Mutating an antibody Fv against a bacterial cold shock protein

The target was putative cold shock protein A, from bacteria.

Target sequence: MERGVVKWFDEEKGYGFVQSDVQSKDFFVHRSNVEDIEGVLEKGQRVEFEIGEGKRGPMAINVRSLQEEQA

Starting Fv, numbered sequentially along each chain: VH: QVQLQQSGPEVVKPGASVKMSCKASGYNFKRRYMHWVRQKPGQGLDWIGYINLRNGDTDYDEKFKGKATLTSDTSTSTAYMELSSLRSEDTAVYYCARVEYSRDGPGFFEYWGQGTLVTVSS VL: DIVMTQSPDSLAVSLGERVTMNCKSSQSLYNIYLDQYDLAWYQQKPGQSPKLLIYWYKIRNSGVPDRFSGSGSGTDFTLTISSVQAEDVAVYYCQQNYEGYTFGGGTKLEIK

In silico complex, binder last:
Amino acid sequence: MERGVVKWFDEEKGYGFVQSDVQSKDFFVHRSNVEDIEGVLEKGQRVEFEIGEGKRGPMAINVRSLQEEQA
Amino acid sequence: QVQLQQSGPEVVKPGASVKMSCKASGYNFKRRYMHWVRQKPGQGLDWIGYINLRNGDTDYDEKFKGKATLTSDTSTSTAYMELSSLRSEDTAVYYCARVEYSRDGPGFFEYWGQGTLVTVSS
Amino acid sequence: DIVMTQSPDSLAVSLGERVTMNCKSSQSLYNIYLDQYDLAWYQQKPGQSPKLLIYWYKIRNSGVPDRFSGSGSGTDFTLTISSVQAEDVAVYYCQQNYEGYTFGGGTKLEIK
């Protein structure tokens, strides 16, 4: 389970990138892998996610809002 | 169901300004962009810009910077476009338009208002 | 800015004929993230707002008849109507959203 921040997300095309807290690599995310009910991410949103295999390499899957941000 | 209802036609003199509206209905539209498109009589479609109905962020095609100003009222799900310093070549139908977010996500304008005709007569 | 060029400007065909119209972009519209092209086709009948026909260059929108199809790659795209019907009289526009939002000049379809 990785933690990070949404670097950018194109709501109209349904994809973007999340920046890992610990890795030096950004991970692609498609809205089909966003578990929030609206399927939308915003720049700066804190998330947790898993690294899965995508067509073009590792990508973020099971992406959801990180509730620990409020602590 | 998404519906976009635009304000009625306007007839104005050169140099005037006009402000038109586009009222969106549908729960999720407060988090979506509203786009605006111009169509001059007998001509094609020109993208003007968008506004994010949630936070008010805007972006404009270069040729409309200083001409068009996009605003919104999130409490009524209404987007506005003001056109300033109108000239006869600004006579056109002005549409609001929105993207549909389905599982395949078209990323393109599924919903269009009926258009607002602005006539600038000398 | 990406320039979208449509051809021909207009064409007239008989009912039931096959029609193709072309759209060319000034640069590639390939979306590496989606493995698709950032191109759509719209139909605008006289006195009406545009209607989305084809998105992601080849996917028919809901309710669009089978006779409409899109194809292409890179910078060259085609809208095909396999058997033209009377209700297909319209102007057809291509549009890119790869960088900005630019429409082509349109192709007017008439029945002769």
């Amino acid at each position: 389970m990785e933690r990070g921040v949404v670097k950018w997300f194109d709501e109209e095309k349904g994809y973007g990138f999340v920046q890992s807290d610990v890795q030096s690599k950004d991970f692609f995310v498609h809205r089909s892998n966003v578990e929030d009910i609206e399927g939308v991410l915003e720049k700066g949103q804190r998330v947790e996610f898993e690294i899965g295999e995508g067509k073009r390499g590792p990508m973020a899957i099971n992406v959801r809002s990180l509730q620990e941000e409020q602590a | 169901q998404v519906q976009l209802q635009q304000s009625g036609p306007e007839v104005v003199k050169p140099g005037a300004s006009v402000k038109m509206s586009c009222k969106a209905s549908g729960y999720n539209f407060k988090r979506r962009y509203m786009h605006w498109v111009r169509q001059k009589p007998g001509q094609g479609l020109d993208w003007i810009g968008y506004i994010n109905l949630r936070n008010g962020d805007t972006d404009y095609d270069e040729k409309f910077k200083g001409k068009a100003t996009l605003t919104s009222d999130t409490s009524t799900s209404t987007a506005y476009m003001e056109l300033s310093s109108l000239r006869s070549e600004d006579t056109a139908v002005y549409y609001c338009a929105r993207v549909e977010y389905s599982r395949d996500g078209p990323g393109f304008f599924e919903y269009w208002g009926q258009g607002t005709l602005v006539t600038v007569s000398s | 800015d990406i320039v979208m060029t449509q051809s021909p400007d207009s064409l007239a065909v008989s009912l039931g004929e096959r029609v193709t119209m072309n759209c060319k972009s000034s640069q590639s519209l390939y979306n590496i993230y989606l493995d698709q092209y950032d191109l759509a086709w719209y139909q605008q009948k006289p006195g009406q707002s545009p209607k989305l026909l084809i998105y992601w260059y080849k996917i028919r929108n809901s309710g669009v008849p089978d006779r409409f199809s899109g194809s292409g790659s890179g910078t060259d795209f085609t809208l095909t109507i396999s058997s033209v019907q009377a209700e297909d009289v319209a102007v057809y526009y291509c549009q890119q959203n790869y960088e900005g939002y630019t429409f082509g000049g349109g192709t007017k379809l008439e029945i002769k």

All structures and binding changes came from a computational model of the interface, and none was measured.

The first candidate carried light-chain Y33K/L34Q. In CDR-L1, Tyr33 had packed against target Tyr15, Phe17 and Phe28, and Leu34 against Tyr15. The predicted effect on binding was strongly unfavorable. The complex could not be modelled reliably, but polar side chains were probably poor partners for these aromatic rings.

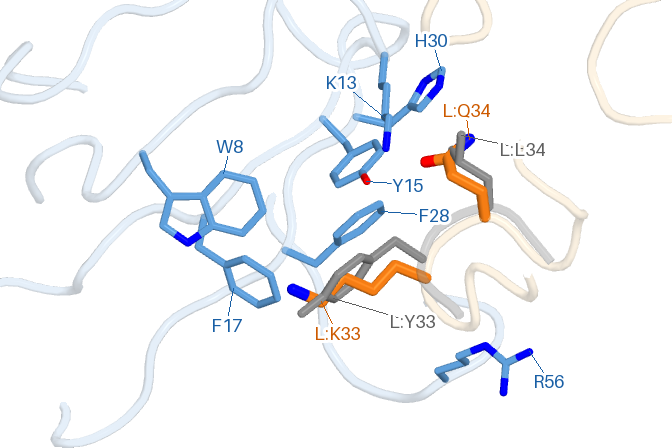
Light-chain Y33K/L34Q is overlaid on the parent pose near target Tyr15, Phe17 and Phe28, with old side chains gray, new ones orange and target residues blue. In every panel, a dashed line is a polar contact in that particular model; the text goes by what most predictions agree on, which may be fewer bonds.

Heavy-chain Y33F/R54L altered CDR-H1 Tyr33, which lay against target Glu11 and Glu12, and CDR-H2 Arg54, which formed a salt bridge with Glu42. For this variant, predicted binding deteriorated. Its pose was uncertain, though removing a hydroxyl and a positive charge plausibly suited the acidic surface poorly.

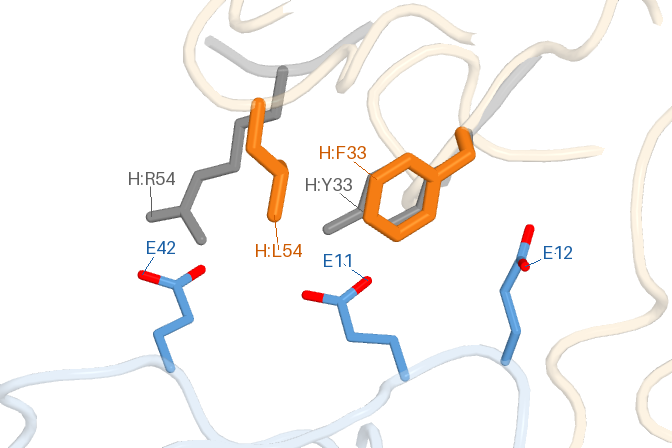
Heavy-chain Y33F/R54L is overlaid on the parent pose beside target Glu11, Glu12 and Glu42.

Heavy-chain R31Y came with light-chain D38Q. The old arginine had formed a salt bridge with target Glu38, and the aspartate with target Lys13. The pair seemed to diminish computed affinity. No dependable structure emerged, but neither neutral replacement could have kept its charge pairing.

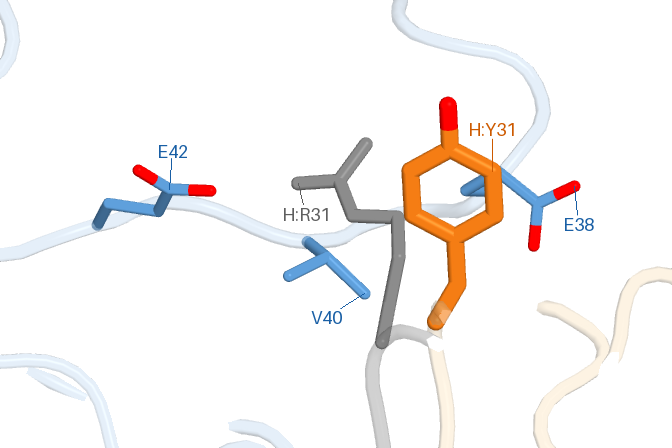
Heavy-chain R31Y is shown with target Glu38, Val40 and Glu42.

Heavy-chain R54L/S102E changed the partner of target Glu42 and a CDR-H3 serine that grazed target Arg31. Following these mutations, the Fv was expected to bind less tightly. Its placement was again unclear. Both mutations made the binder more negative, a likely disadvantage near a glutamate-rich surface.

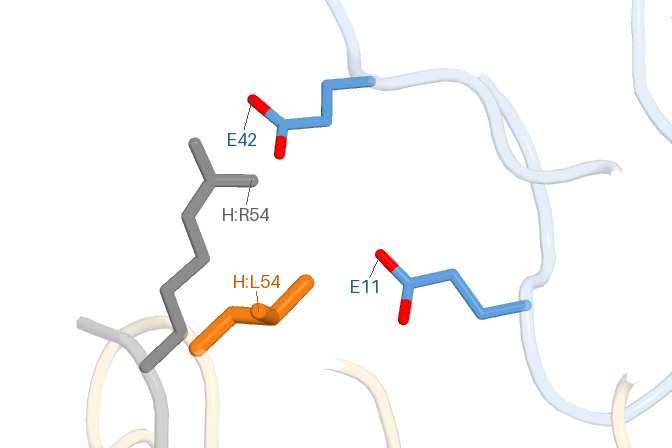
Heavy-chain R54L is shown with target Glu11 and Glu42.

In heavy-chain R32G/V99I, the original Arg32 had formed a salt bridge with target Glu11, and Val99 had rested against Glu12. Predicted binding was roughly preserved. Gly32 only brushed Glu11, Ile99 kept the Glu12 contact, and heavy-chain Arg54 gained packing against Glu42. The lost salt bridge was apparently dispensable or compensated, and the parent sequence was retained.

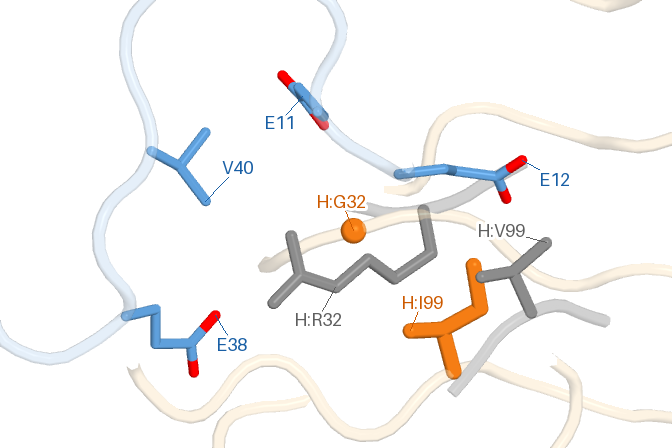
Heavy-chain R32G/V99I is shown with target Glu11, Glu12, Glu38 and Val40.

Heavy-chain R32Y/Y33K/R103I was combined with light-chain I32F. Arg32 had paired with target Glu11, Tyr33 had touched Glu11 and Glu12, and Arg103 had no stable contact. Light-chain Ile32 had held target Arg56 through packing and a backbone hydrogen bond. The computed effect on binding was unfavorable. Without a trustworthy pose, the loss could not be traced to any one mutation.

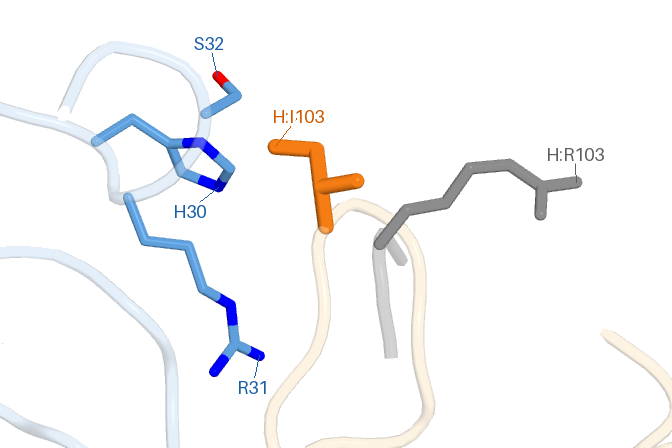
Heavy-chain R103I is overlaid on the parent pose near target His30, Arg31 and Ser32.

Another candidate joined heavy-chain R31K/V99N to light-chain Y33L/Y98E. Heavy-chain Arg31 and Val99 had contacted target Glu38 and Glu12, respectively. Light-chain Tyr33 had covered the aromatic patch, while Tyr98 grazed Lys13. For this variant, modelled binding weakened. The structure was unresolved, leaving the loss of the Tyr33 ring as one possible cause among several.

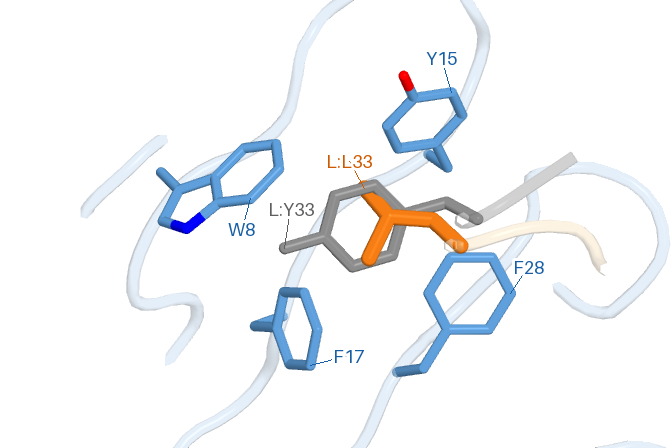
Light-chain Y33L is shown with target Trp8, Tyr15, Phe17 and Phe28.

Heavy-chain Y33K was paired with light-chain I59K. The tyrosine had lain against target Glu11 and Glu12, whereas the CDR-L2 isoleucine had no lasting contact. The mutations seemed to enhance predicted affinity greatly, and this candidate became the parent sequence. Lys33 packed against Glu11, and Lys59 stayed out of contact. Heavy-chain Arg32 gained a salt bridge with Glu38 and packing against Val40, and Arg54 packed against Glu42, although light-chain Tyr30 and Asp35 lost their bonds to Arg56. Added positive charge probably complemented the acidic target. Since Y33K had also appeared in a weaker candidate, any benefit from it seemed to depend on context.

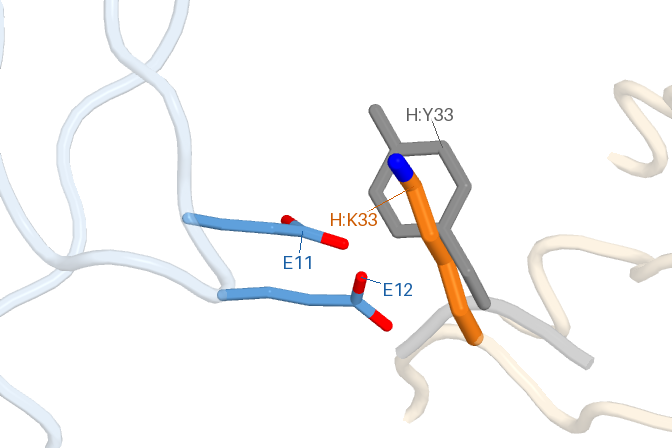
Heavy-chain Y33K is shown with target Glu11 and Glu12.

Light-chain Q36R/D38E changed a glutamine with no stable contact and the aspartate paired with target Lys13. Following these mutations, the Fv was predicted to bind more tightly, and both entered the parent sequence. Arg36 skimmed Lys13, and the longer Glu38 packed against it in place of the salt bridge. Heavy-chain Arg54 gained a salt bridge with Glu11, while light-chain Asn31 lost its packing against Tyr15. Further positive charge may have helped, but the contacts offered no clear explanation.

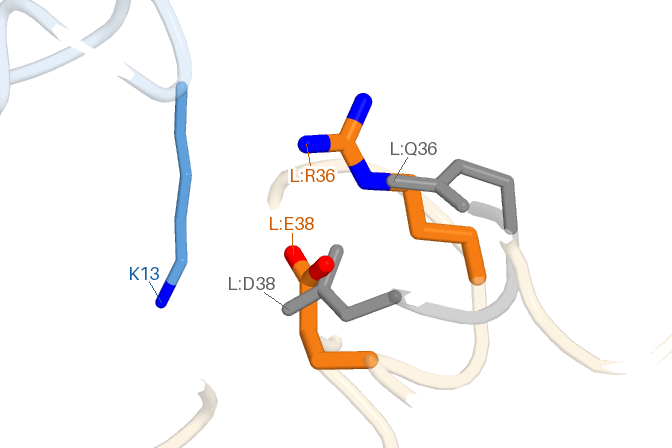
Light-chain Q36R/D38E is shown with target Lys13.

Light-chain Y33R/R36T replaced the tyrosine on the aromatic patch and the arginine at the edge of target Lys13. Predicted binding was severely impaired. Arg33 still reached Tyr15, Phe17 and Phe28, Thr36 made no stable contact, and light-chain Glu38 formed a salt bridge with Lys13. Merely reaching the patch was apparently insufficient. A flexible, charged side chain probably fitted it less well than a ring, although losing Arg36 may also have mattered.

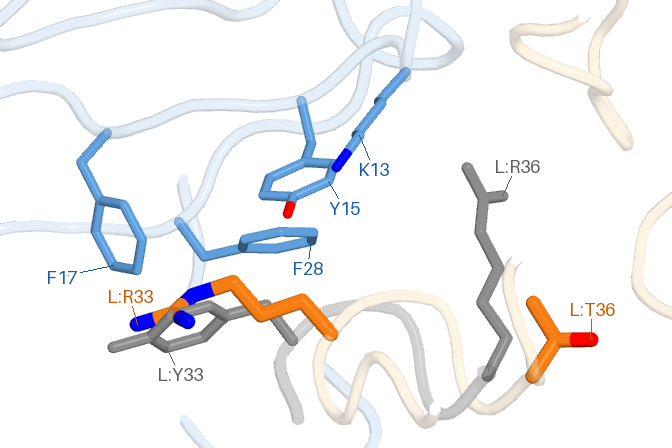
Light-chain Y33R/R36T is shown with target Lys13, Tyr15, Phe17 and Phe28.

Heavy-chain S102T/P106S accompanied light-chain I32F/Y33W. Ser102 had grazed target Arg31, and Pro106 had no steady partner. Ile32 now only brushed Arg56, while Tyr33 covered the aromatic patch. The predicted effect on binding was favorable, and all four mutations passed into the parent sequence. Phe32 packed against Arg56 and made a backbone hydrogen bond to it, and Trp33 spanned Tyr15, Phe17, Phe28 and Arg56. Light-chain Tyr30 and Asp35 recovered their bonds to Arg56, with Asp35 also packing against it. Thr102 and Ser106 behaved like their predecessors, so the larger rings, well suited to aromatic and arginine neighbors, were the likelier source of the gain.

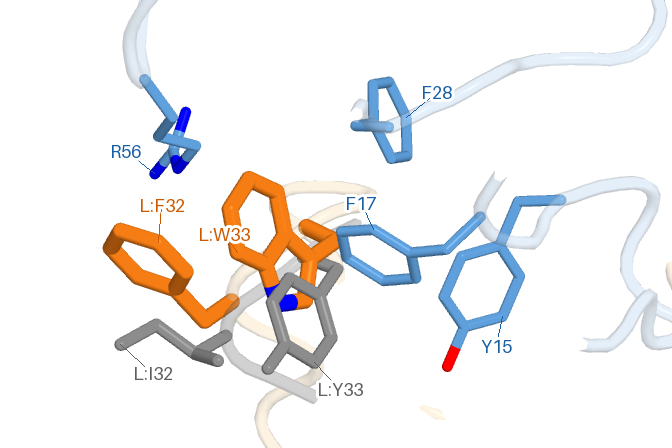
Light-chain I32F/Y33W is shown with target Tyr15, Phe17, Phe28 and Arg56.

Light-chain Y30A/L34V shortened a tyrosine hydrogen-bonded to target Arg56 and a leucine lying against Tyr15 and Phe28. For this variant, computed binding deteriorated sharply. Ala30 lost contact, Val34 reached only Tyr15, and light-chain Trp33 and Asp35 stopped packing against Arg56. New hydrogen bonds to the backbone of Glu12 and Lys13 apparently could not offset the looser fit of CDR-L1.

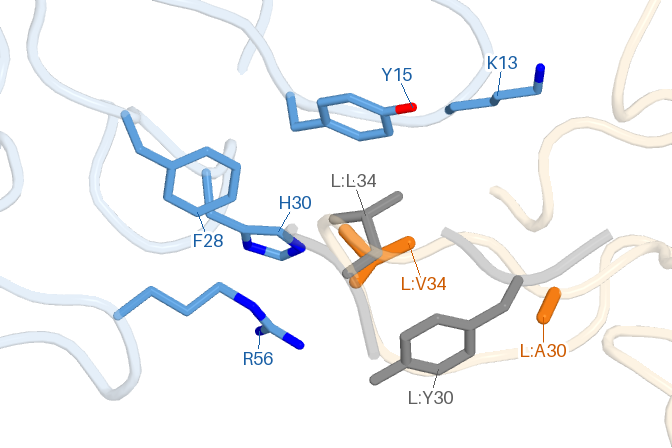
Light-chain Y30A/L34V is shown with target Tyr15, Phe28 and Arg56.

Heavy-chain N52P/R54L/V99I came with light-chain R36M. Asn52 had hydrogen-bonded to target Glu11, Arg54 had paired with Glu42, Val99 had touched Glu12, and Arg36 had skimmed Lys13. The combination seemed to diminish modelled affinity greatly. Pro52, Leu54 and Met36 made no stable contacts, and light-chain Leu34 lost Phe28. Ile99 kept its contact and had been tolerated earlier, so the loss of polar partners for the glutamates was the more probable cause.

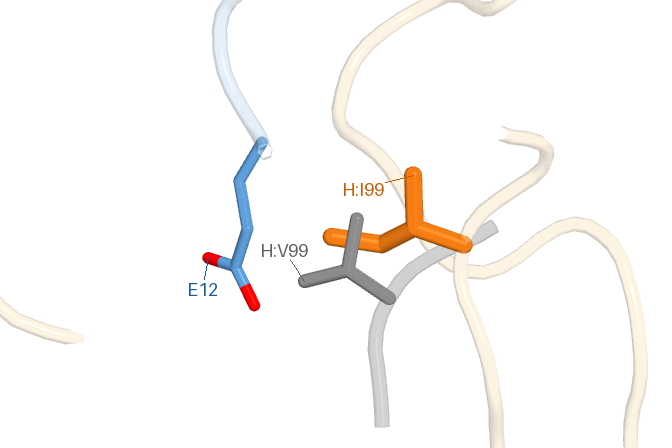
Heavy-chain V99I is shown with target Glu12.

Heavy-chain R32K was combined with light-chain W33Q. The arginine now only brushed target Glu11, Glu38 and Val40, while the tryptophan spanned the aromatic patch and Arg56. Following these mutations, the Fv was expected to bind less tightly. Lys32 formed a salt bridge with Glu38, and heavy-chain Arg103 engaged Ser32, but Gln33 retained only Tyr15 and Phe17. The loss of the broad ring probably outweighed those polar gains.

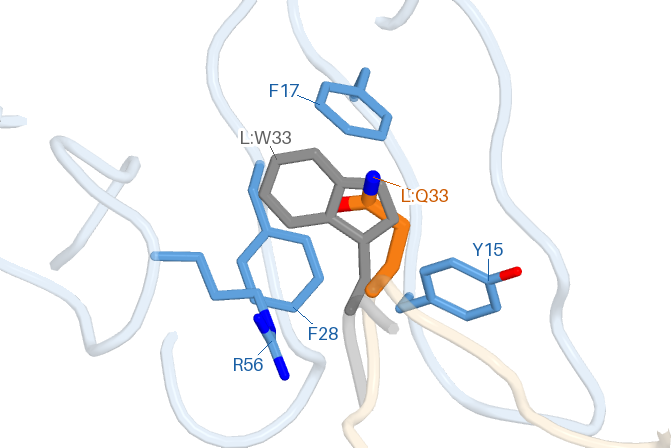
Light-chain W33Q is shown with target Tyr15, Phe17, Phe28 and Arg56.

Heavy-chain K33Y/T102S/G105T with light-chain W33Y restored three starting residues and enlarged a glycine. Lys33 now lay against target Glu12, Thr102 grazed Arg31, and Gly105 made a backbone hydrogen bond to Arg31. Trp33 covered the aromatic patch and Arg56. Predicted binding was greatly impaired. Heavy-chain Tyr33 kept Glu12, Ser102 bonded to Arg31 through its backbone, and Thr105 contacted Glu12, Lys13 and Arg31. However, light-chain Tyr33 missed Arg56, light-chain Leu34 lost Phe28, and heavy-chain Asn52 lost its bond to Glu11. The lost charge, the smaller ring or the added bulk at position 105 could each have contributed.

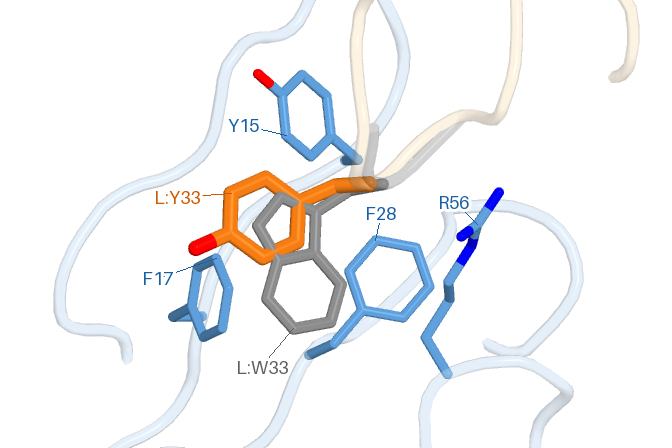
Light-chain W33Y is shown with target Tyr15, Phe17, Phe28 and Arg56.

The best design carried heavy-chain Y33K/S102T/P106S and light-chain I32F/Y33W/Q36R/D38E/I59K. It was predicted to bind far better than the starting Fv, and its interface was modelled with confidence.

Final sequence: VH: QVQLQQSGPEVVKPGASVKMSCKASGYNFKRRKMHWVRQKPGQGLDWIGYINLRNGDTDYDEKFKGKATLTSDTSTSTAYMELSSLRSEDTAVYYCARVEYTRDGSGFFEYWGQGTLVTVSS VL: DIVMTQSPDSLAVSLGERVTMNCKSSQSLYNFWLDRYELAWYQQKPGQSPKLLIYWYKKRNSGVPDRFSGSGSGTDFTLTISSVQAEDVAVYYCQQNYEGYTFGGGTKLEIK

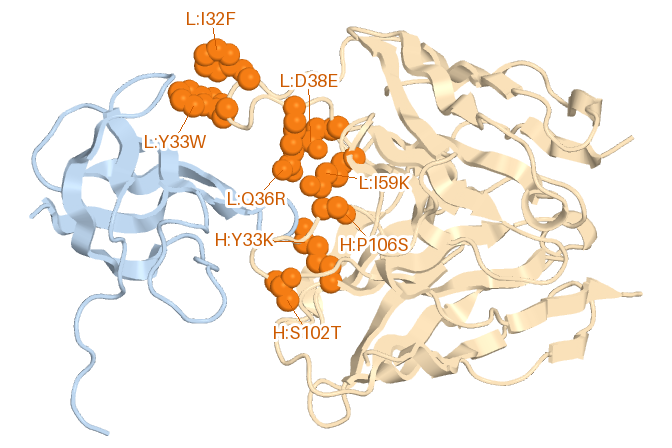
The final complex is shown with the target pale blue, the binder pale orange and the side chains that differ from the start as orange spheres.

Because no mutation was tested alone, the preferences of individual positions remained inferences. The predictions favored a large aromatic residue at light-chain position 33, with tryptophan covering target Tyr15, Phe17, Phe28 and Arg56. Light-chain Leu34 extended that hydrophobic cover, while Tyr30, Phe32 and Asp35 held Arg56 through hydrogen bonding, packing and opposite charge. Target Lys13 was met by light-chain Glu38 and the backbone of CDR-L3.

Around target Glu11, Glu12 and Glu42, the predictions favored positive charges and hydrogen-bond donors: heavy-chain Lys33, His35, Asn52 and Arg54, together with light-chain Tyr101. Heavy-chain Val99 and Tyr101 supplied packing there, and the CDR-H3 backbone at Arg103 and Gly105 bonded to target Arg31. The predictions disfavored candidates with a nonaromatic residue at light-chain position 33, shortened side chains at light-chain positions 30 and 34, or leucine in place of heavy-chain Arg54. New polar contacts elsewhere did not rescue candidates that gave up this aromatic packing or charge complementarity.